The target was ADP-ribosylation factor GTPase-activating protein 1.

Target sequence: MASPRTRRVLKEVRTQDENNTCFECGAFNPQWVSVTYGIWICLECSGKHRGLGVHLSFVRSVTMDKWKDIELEKMKAGGNGKFRLFLELQEDYDPNWTLQDKYNSRAAALFRDKGARPEGEGTHPERDASPPQGTPSGT

Starting nanobody (VHH), numbered sequentially along the chain: QVQLQESGGGLVQAGGSLRLSCAASGSSISNLPVGWYRQAPGKQREFVAISQGSELSYAGSVKGRFTISRDNAKNTVYLQMNSLEPEDTAVYYCNVDYDEENYWGQGTQVTVSA

Folding the sequences together gives this model.
Amino acid sequence: MASPRTRRVLKEVRTQDENNTCFECGAFNPQWVSVTYGIWICLECSGKHRGLGVHLSFVRSVTMDKWKDIELEKMKAGGNGKFRLFLELQEDYDPNWTLQDKYNSRAAALFRDKGARPEGEGTHPERDASPPQGTPSGT
Amino acid sequence: QVQLQESGGGLVQAGGSLRLSCAASGSSISNLPVGWYRQAPGKQREFVAISQGSELSYAGSVKGRFTISRDNAKNTVYLQMNSLEPEDTAVYYCNVDYDEENYWGQGTQVTVSA
Repeated sequence: MASPRTRRVLKEVRTQDENNTCFECGAFNPQWVSVTYGIWICLECSGKHRGLGVHLSFVRSVTMDKWKDIELEKMKAGGNGKFRLFLELQEDYDPNWTLQDKYNSRAAALFRDKGARPEGEGTHPERDASPPQGTPSGT
Repeated sequence: QVQLQESGGGLVQAGGSLRLSCAASGSSISNLPVGWYRQAPGKQREFVAISQGSELSYAGSVKGRFTISRDNAKNTVYLQMNSLEPEDTAVYYCNVDYDEENYWGQGTQVTVSA
């Protein structure tokens, strides 16, 4: 169950950045989020996001789940409007993406890395987290 | 930990009905989001229906034909599928969100002949 502080923070964040409608379908007053992108989504779209897997989208209920401070910070840093604009500005943007293609895209991966760099970095090499980076890799 | 097992799939003619079951063991799922998904050969897995508490939602392609329900005493979630069409042919999976993890069953095959 969300703490009083968590509920206060999320109530404020919901009023911002087009968060009062579902990011995917526009349904009013979404009660679910994808913490990974800081986006607000309806029950139906939350089910679709779960089908992607937690590595692509980490779904939370606004009221029923226990929230960590880092998850609240991701919600403050993201947003429906912010993520929509970010995607539209990326070189690989495709307005006709399927849900799977959107969240497997380089654009989505860049957004995940930018906002959620893991503490204590894992010992496993990342797969597709930073494909075509374009950075000089010491070649 | 939670384990899921789907059952109730099979071969049915178009217009027919089937009821799928998703039996959970290891932990109660009565307060958890439980969803049904399906995957046809060569296609991506797609959302079918989700239940959490008293709230239900369906993919547009199955709304009005499919009904998700629960029996908490049996720790089981059902998918009643009516007016089946060949396009409903797929392996059907249930999923539960438990302890920050998604748990999937092994799936049950549904085949709808013309």

All structures and binding outcomes below were computed by a model, and none was measured.

## Step 1: P33→D

As a result of P33→D, much of the predicted affinity toward the target was lost. In the starting design, P33 in the binder's CDR1 lay against target W32 and R50. With aspartate there, the model could not place the binder reliably. An acid near an arginine might seem attractive, but burying a charge beside a tryptophan and giving up proline's rigid nonpolar ring probably cost more than any pairing returned. The starting design remained the incumbent.

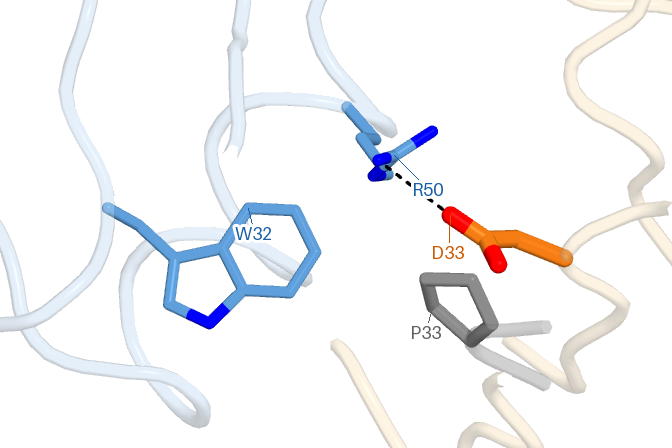
P33→D beside target W32 and R50, with the old side chain in gray, the new one in orange and the target's residues in blue. These views use one predicted model apiece and draw its polar contacts as dashes; a bond that most other predictions lack is treated as absent in the text.

## Step 2: I50→R

The effect of I50→R on modelled binding was severely detrimental. Binder I50, in CDR2, had made a hydrophobic contact with target L43, and the mutant had no dependable binding geometry. A long, charged side chain presumably suited that nonpolar spot poorly, especially with target R50 nearby. The isoleucine stayed.

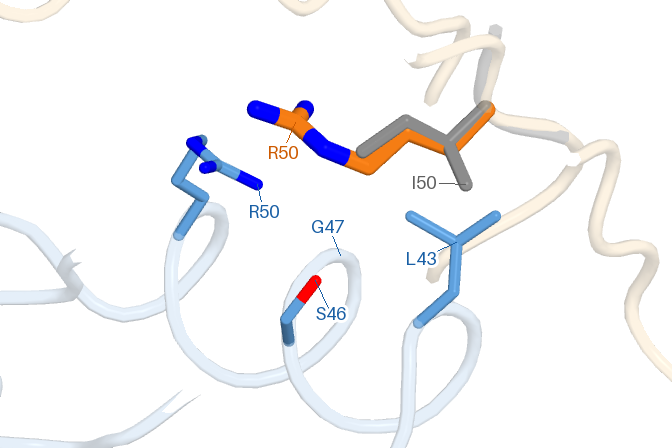
I50→R overlaid on the earlier design's pose, with target L43, S46, G47 and R50.

## Step 3: N102→F

Summary for N102→F: a predicted setback. Binder N102, in CDR3, only grazed target R50 and V54, and the mutant's placement was uncertain. So light a contact did not explain the loss, although a bulky ring may have been hard to accommodate at that edge. The mutation was dropped.

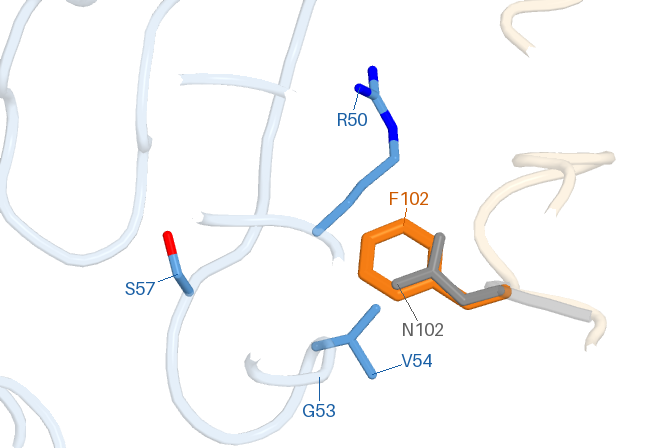
N102→F superimposed on the earlier design's pose, near target R50, G53, V54 and S57.

## Step 4: E100→Y

With E100→Y, computed affinity was neither gained nor lost to any clear degree. Binder E100, in CDR3, had rested on target F58 and R60 and formed salt bridges with R60 and K68, but it also sat near the like charge of target E71. Tyrosine lay against target F58, R60, K66 and K68 and hydrogen-bonded to the K66 backbone. The new contacts and the relief from repulsion apparently balanced the lost salt bridges. The incumbent kept E100.

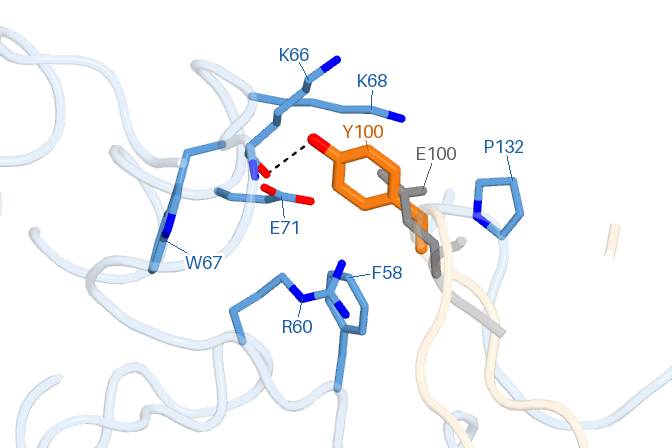
E100→Y among target F58, R60, K66, W67, K68 and E71.

## Step 5: A59→K

The predicted effect of A59→K on binding was detrimental. Binder A59, in CDR2, made only glancing contact with target E44. Lysine could in principle have paired with that acid, but no trustworthy complex emerged. The contacts left the reason open, and alanine was retained.

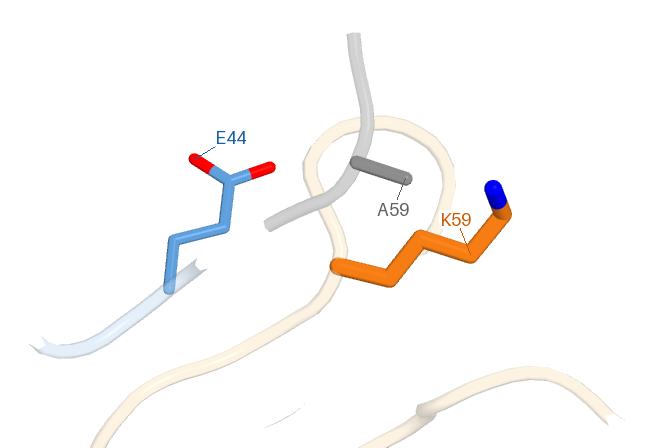
A59→K next to target E44.

## Step 6: Q52→Y

Summary for Q52→Y: an improvement in predicted binding. Binder Q52, in CDR2, had leaned on target W32 and M64, and tyrosine kept the same partners. The gain therefore probably came from a better fit, since an aromatic ring offers tryptophan and methionine a broader nonpolar face than a flexible amide does. The Y52 design became the incumbent.

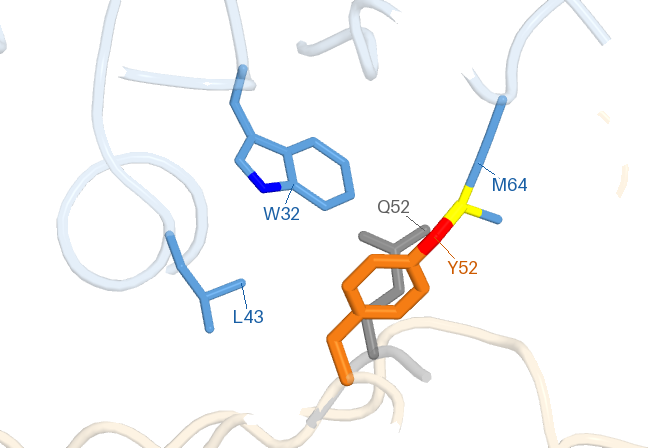
Q52→Y with target W32, L43 and M64.

## Step 7: A59→N

As a result of A59→N, expected affinity stayed about where it was. Like the alanine, binder N59 skimmed target E44, and it also brushed target K48. This CDR2 position seemed to tolerate a small neutral side chain better than the long, charged lysine tried earlier, without gaining anything from it. The incumbent was unchanged.

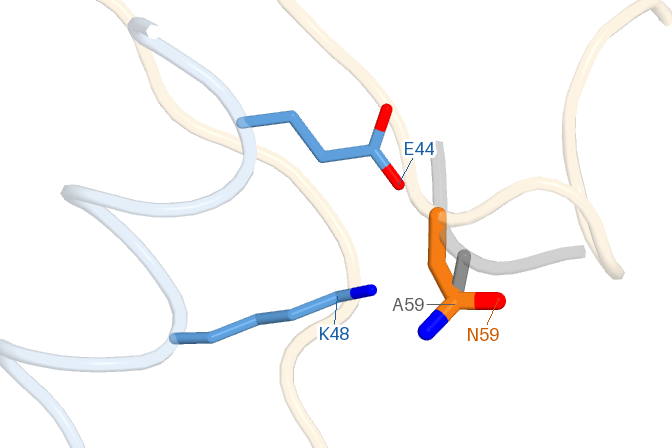
A59→N near target E44 and K48.

## Step 8: S57→P

The effect of S57→P on computed binding was strongly detrimental. In the incumbent, CDR2 residue S57 touched target E44 and hydrogen-bonded to it. The proline mutant settled into no convincing arrangement. Proline has neither a hydroxyl nor a backbone NH and restricts the chain, so it may have both removed the bond and distorted CDR2. Serine was kept.

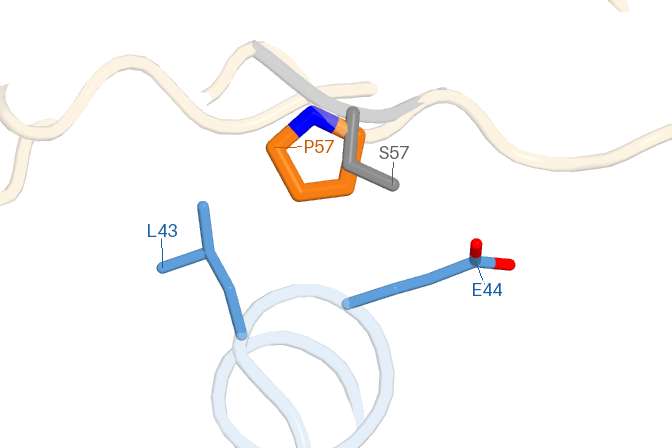
S57→P laid over the earlier design's pose, beside target L43 and E44.

## Step 9: D97→V

Summary for D97→V: a large predicted setback. Binder D97, in CDR3, had sat against target R50 in a salt bridge, with the like charge of target D65 nearby. The valine mutant could not be positioned with confidence. Removing the acid would have eased any repulsion from D65, so the result suggested that pairing with R50 mattered much more. The mutation was not carried forward.

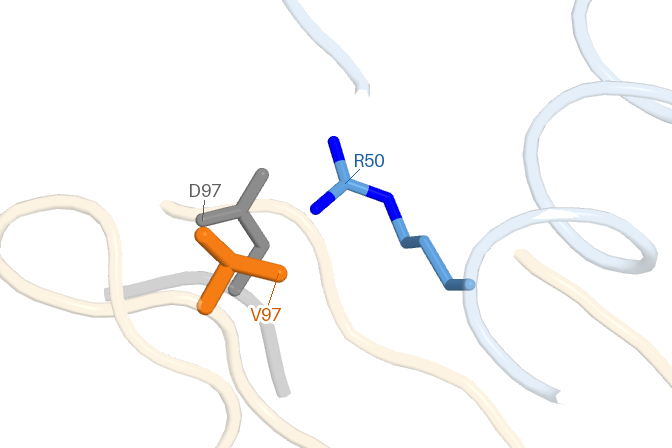
D97→V beside target R50.

## Step 10: N31→E

Following N31→E, modelled affinity showed no real gain or loss. Neither side chain at this CDR1 position made a lasting contact with the target, which was consistent with a site facing solvent. Elsewhere, binder Y52 lost its contact with target M64, at no evident cost. The incumbent kept N31.

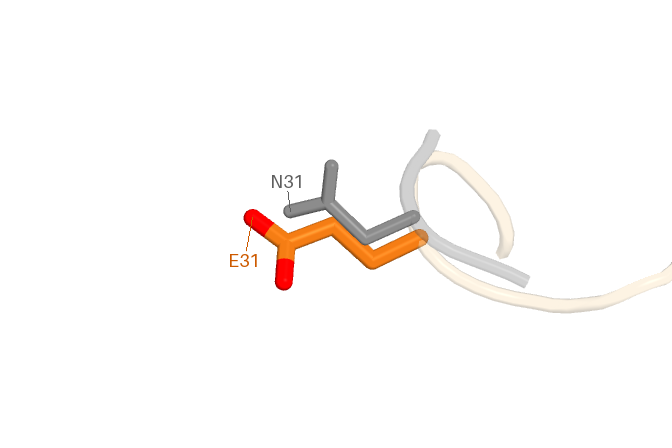
N31→E, with no target residue close enough to be drawn.

## Step 11: E100→W

The effect of E100→W on predicted binding was highly detrimental. The incumbent's E100 formed a salt bridge with target R60, and the tryptophan mutant gave no reliable complex. Losing the charge was unlikely to be the whole cause, because tyrosine had been tolerated here, albeit before Q52→Y. The larger indole may not have fitted. The mutation was discarded.

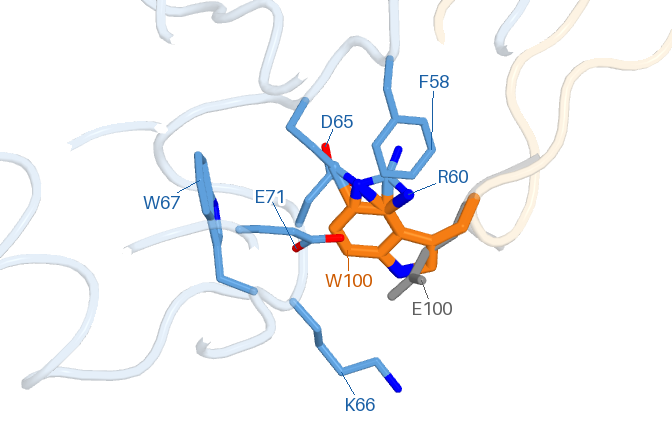
E100→W among target F58, R60, D65, K66, W67 and E71.

## Step 12: S54→G

Summary for S54→G: a neutral change in the prediction. Neither serine nor glycine at this CDR2 position engaged the target consistently. A salt bridge appeared elsewhere, between binder K63 and target E44, but brought no clear benefit. The incumbent retained S54.

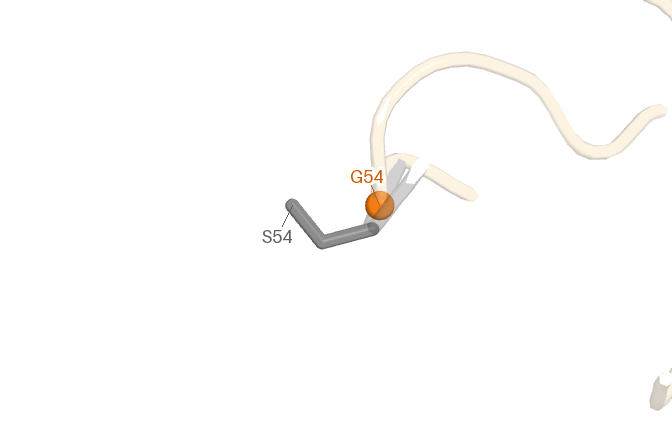
S54→G with the old binder laid onto the new pose and no target residue near enough to show.

## Step 13: P33→E

As a result of P33→E, predicted affinity fell sharply. The incumbent's P33 rested on target W32, and with glutamate the binding mode was unresolved. This echoed P33→D, so extra reach did not rescue an acid in this part of CDR1. Either proline's nonpolar surface or its hold on the loop could have been what mattered. Proline stayed.

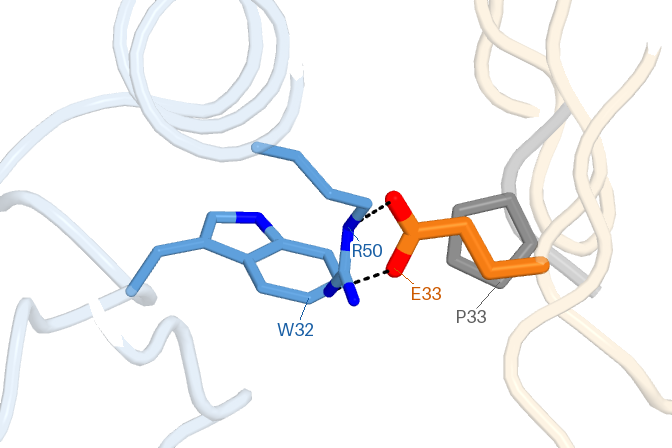
P33→E next to target W32 and R50.

## Step 14: E100→R

The effect of E100→R on modelled binding was strongly favorable. The binder gave up its salt bridge from E100 to target R60. In exchange, R100 lay along target F58 and K68, hydrogen-bonded to the K66 backbone and formed a salt bridge with E71. Elsewhere, binder Y52 gained packing and a hydrogen bond with target D65, and binder N102 bonded to the backbone of target V54.

These gains evidently outweighed the nearby positive charges of target R60 and K68. Tyrosine had also reached the K66 backbone without a benefit, so arginine's advantage plausibly lay in its pairing with E71 and in a flexibility that both aromatic residues lacked. The design with Y52 and R100 became the incumbent.

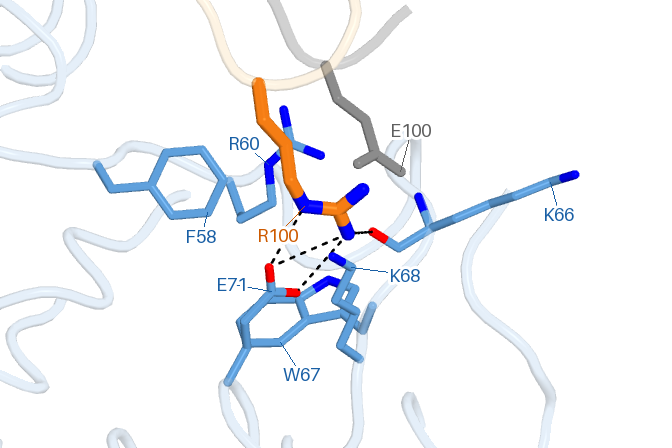
E100→R among target F58, R60, K66, W67, K68 and E71.

## Step 15: D97→E

Summary for D97→E: a computed improvement. Binder D97 had paired with target R50, and E97 kept that salt bridge while adding one to target R60. Glutamate preserved the charge that valine had removed, and its extra methylene probably let it reach the arginine that binder E100 used to engage. The gain came although binder F47 lost contact with target E44, and binder I50 with target L43. The mutation was kept.

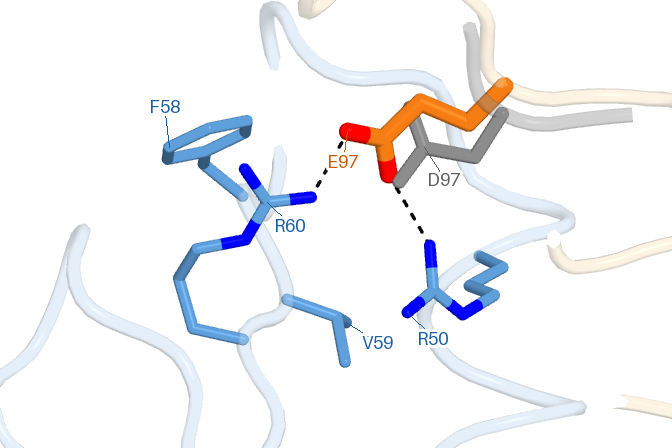
D97→E with target R50, F58, V59 and R60.

## Final design

The best design was Q52→Y + D97→E + E100→R. It was predicted to bind far better than the start, and its interface was modelled with confidence.

Final sequence: QVQLQESGGGLVQAGGSLRLSCAASGSSISNLPVGWYRQAPGKQREFVAISYGSELSYAGSVKGRFTISRDNAKNTVYLQMNSLEPEDTAVYYCNVEYDRENYWGQGTQVTVSA

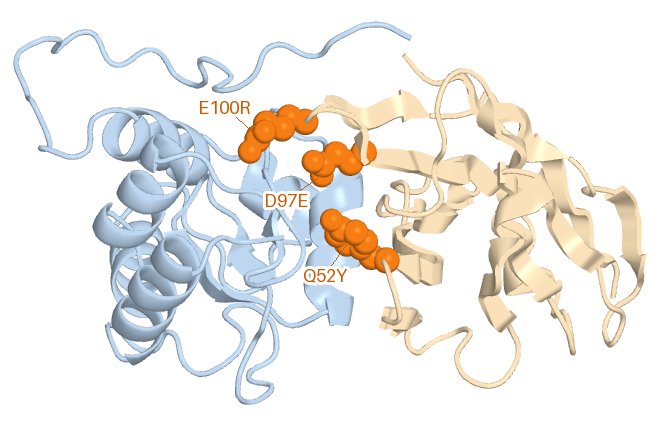
The whole final complex, with the target in pale blue, the binder in pale orange and the side chains that differ from the start as orange spheres.

## What the target wanted

The predictions favored a CDR3 whose charges were matched to individual target residues. Binder position 97 called for an acid to pair with target R50, and glutamate, tested only alongside R100, also reached R60. Position 100 did best with arginine, which engaged target F58, the K66 backbone and E71 despite its basic neighbors.

In the other loops, the predictions favored tyrosine at binder 52 against target W32, M64 and D65. They also favored keeping proline at 33 near target W32 and R50, nonpolar isoleucine at 50 near target L43 and G47, and serine at 57 beside target E44. In the final model, binder E55 met target L43 and N102 bonded to the target's V54 backbone. Framework residues Y37, F47 and W104 covered the target helix around G47 to G51, and binder Q44 hydrogen-bonded to target T98 and D101, but the framework's side-chain preferences went untested.

The binder mutations to avoid, by these predictions, were acids at 33, arginine at 50, proline at 57, valine at 97 and tryptophan at 100, with smaller penalties for lysine at 59 and phenylalanine at 102. The mutations tried at 31 and 54, away from the target, made little difference.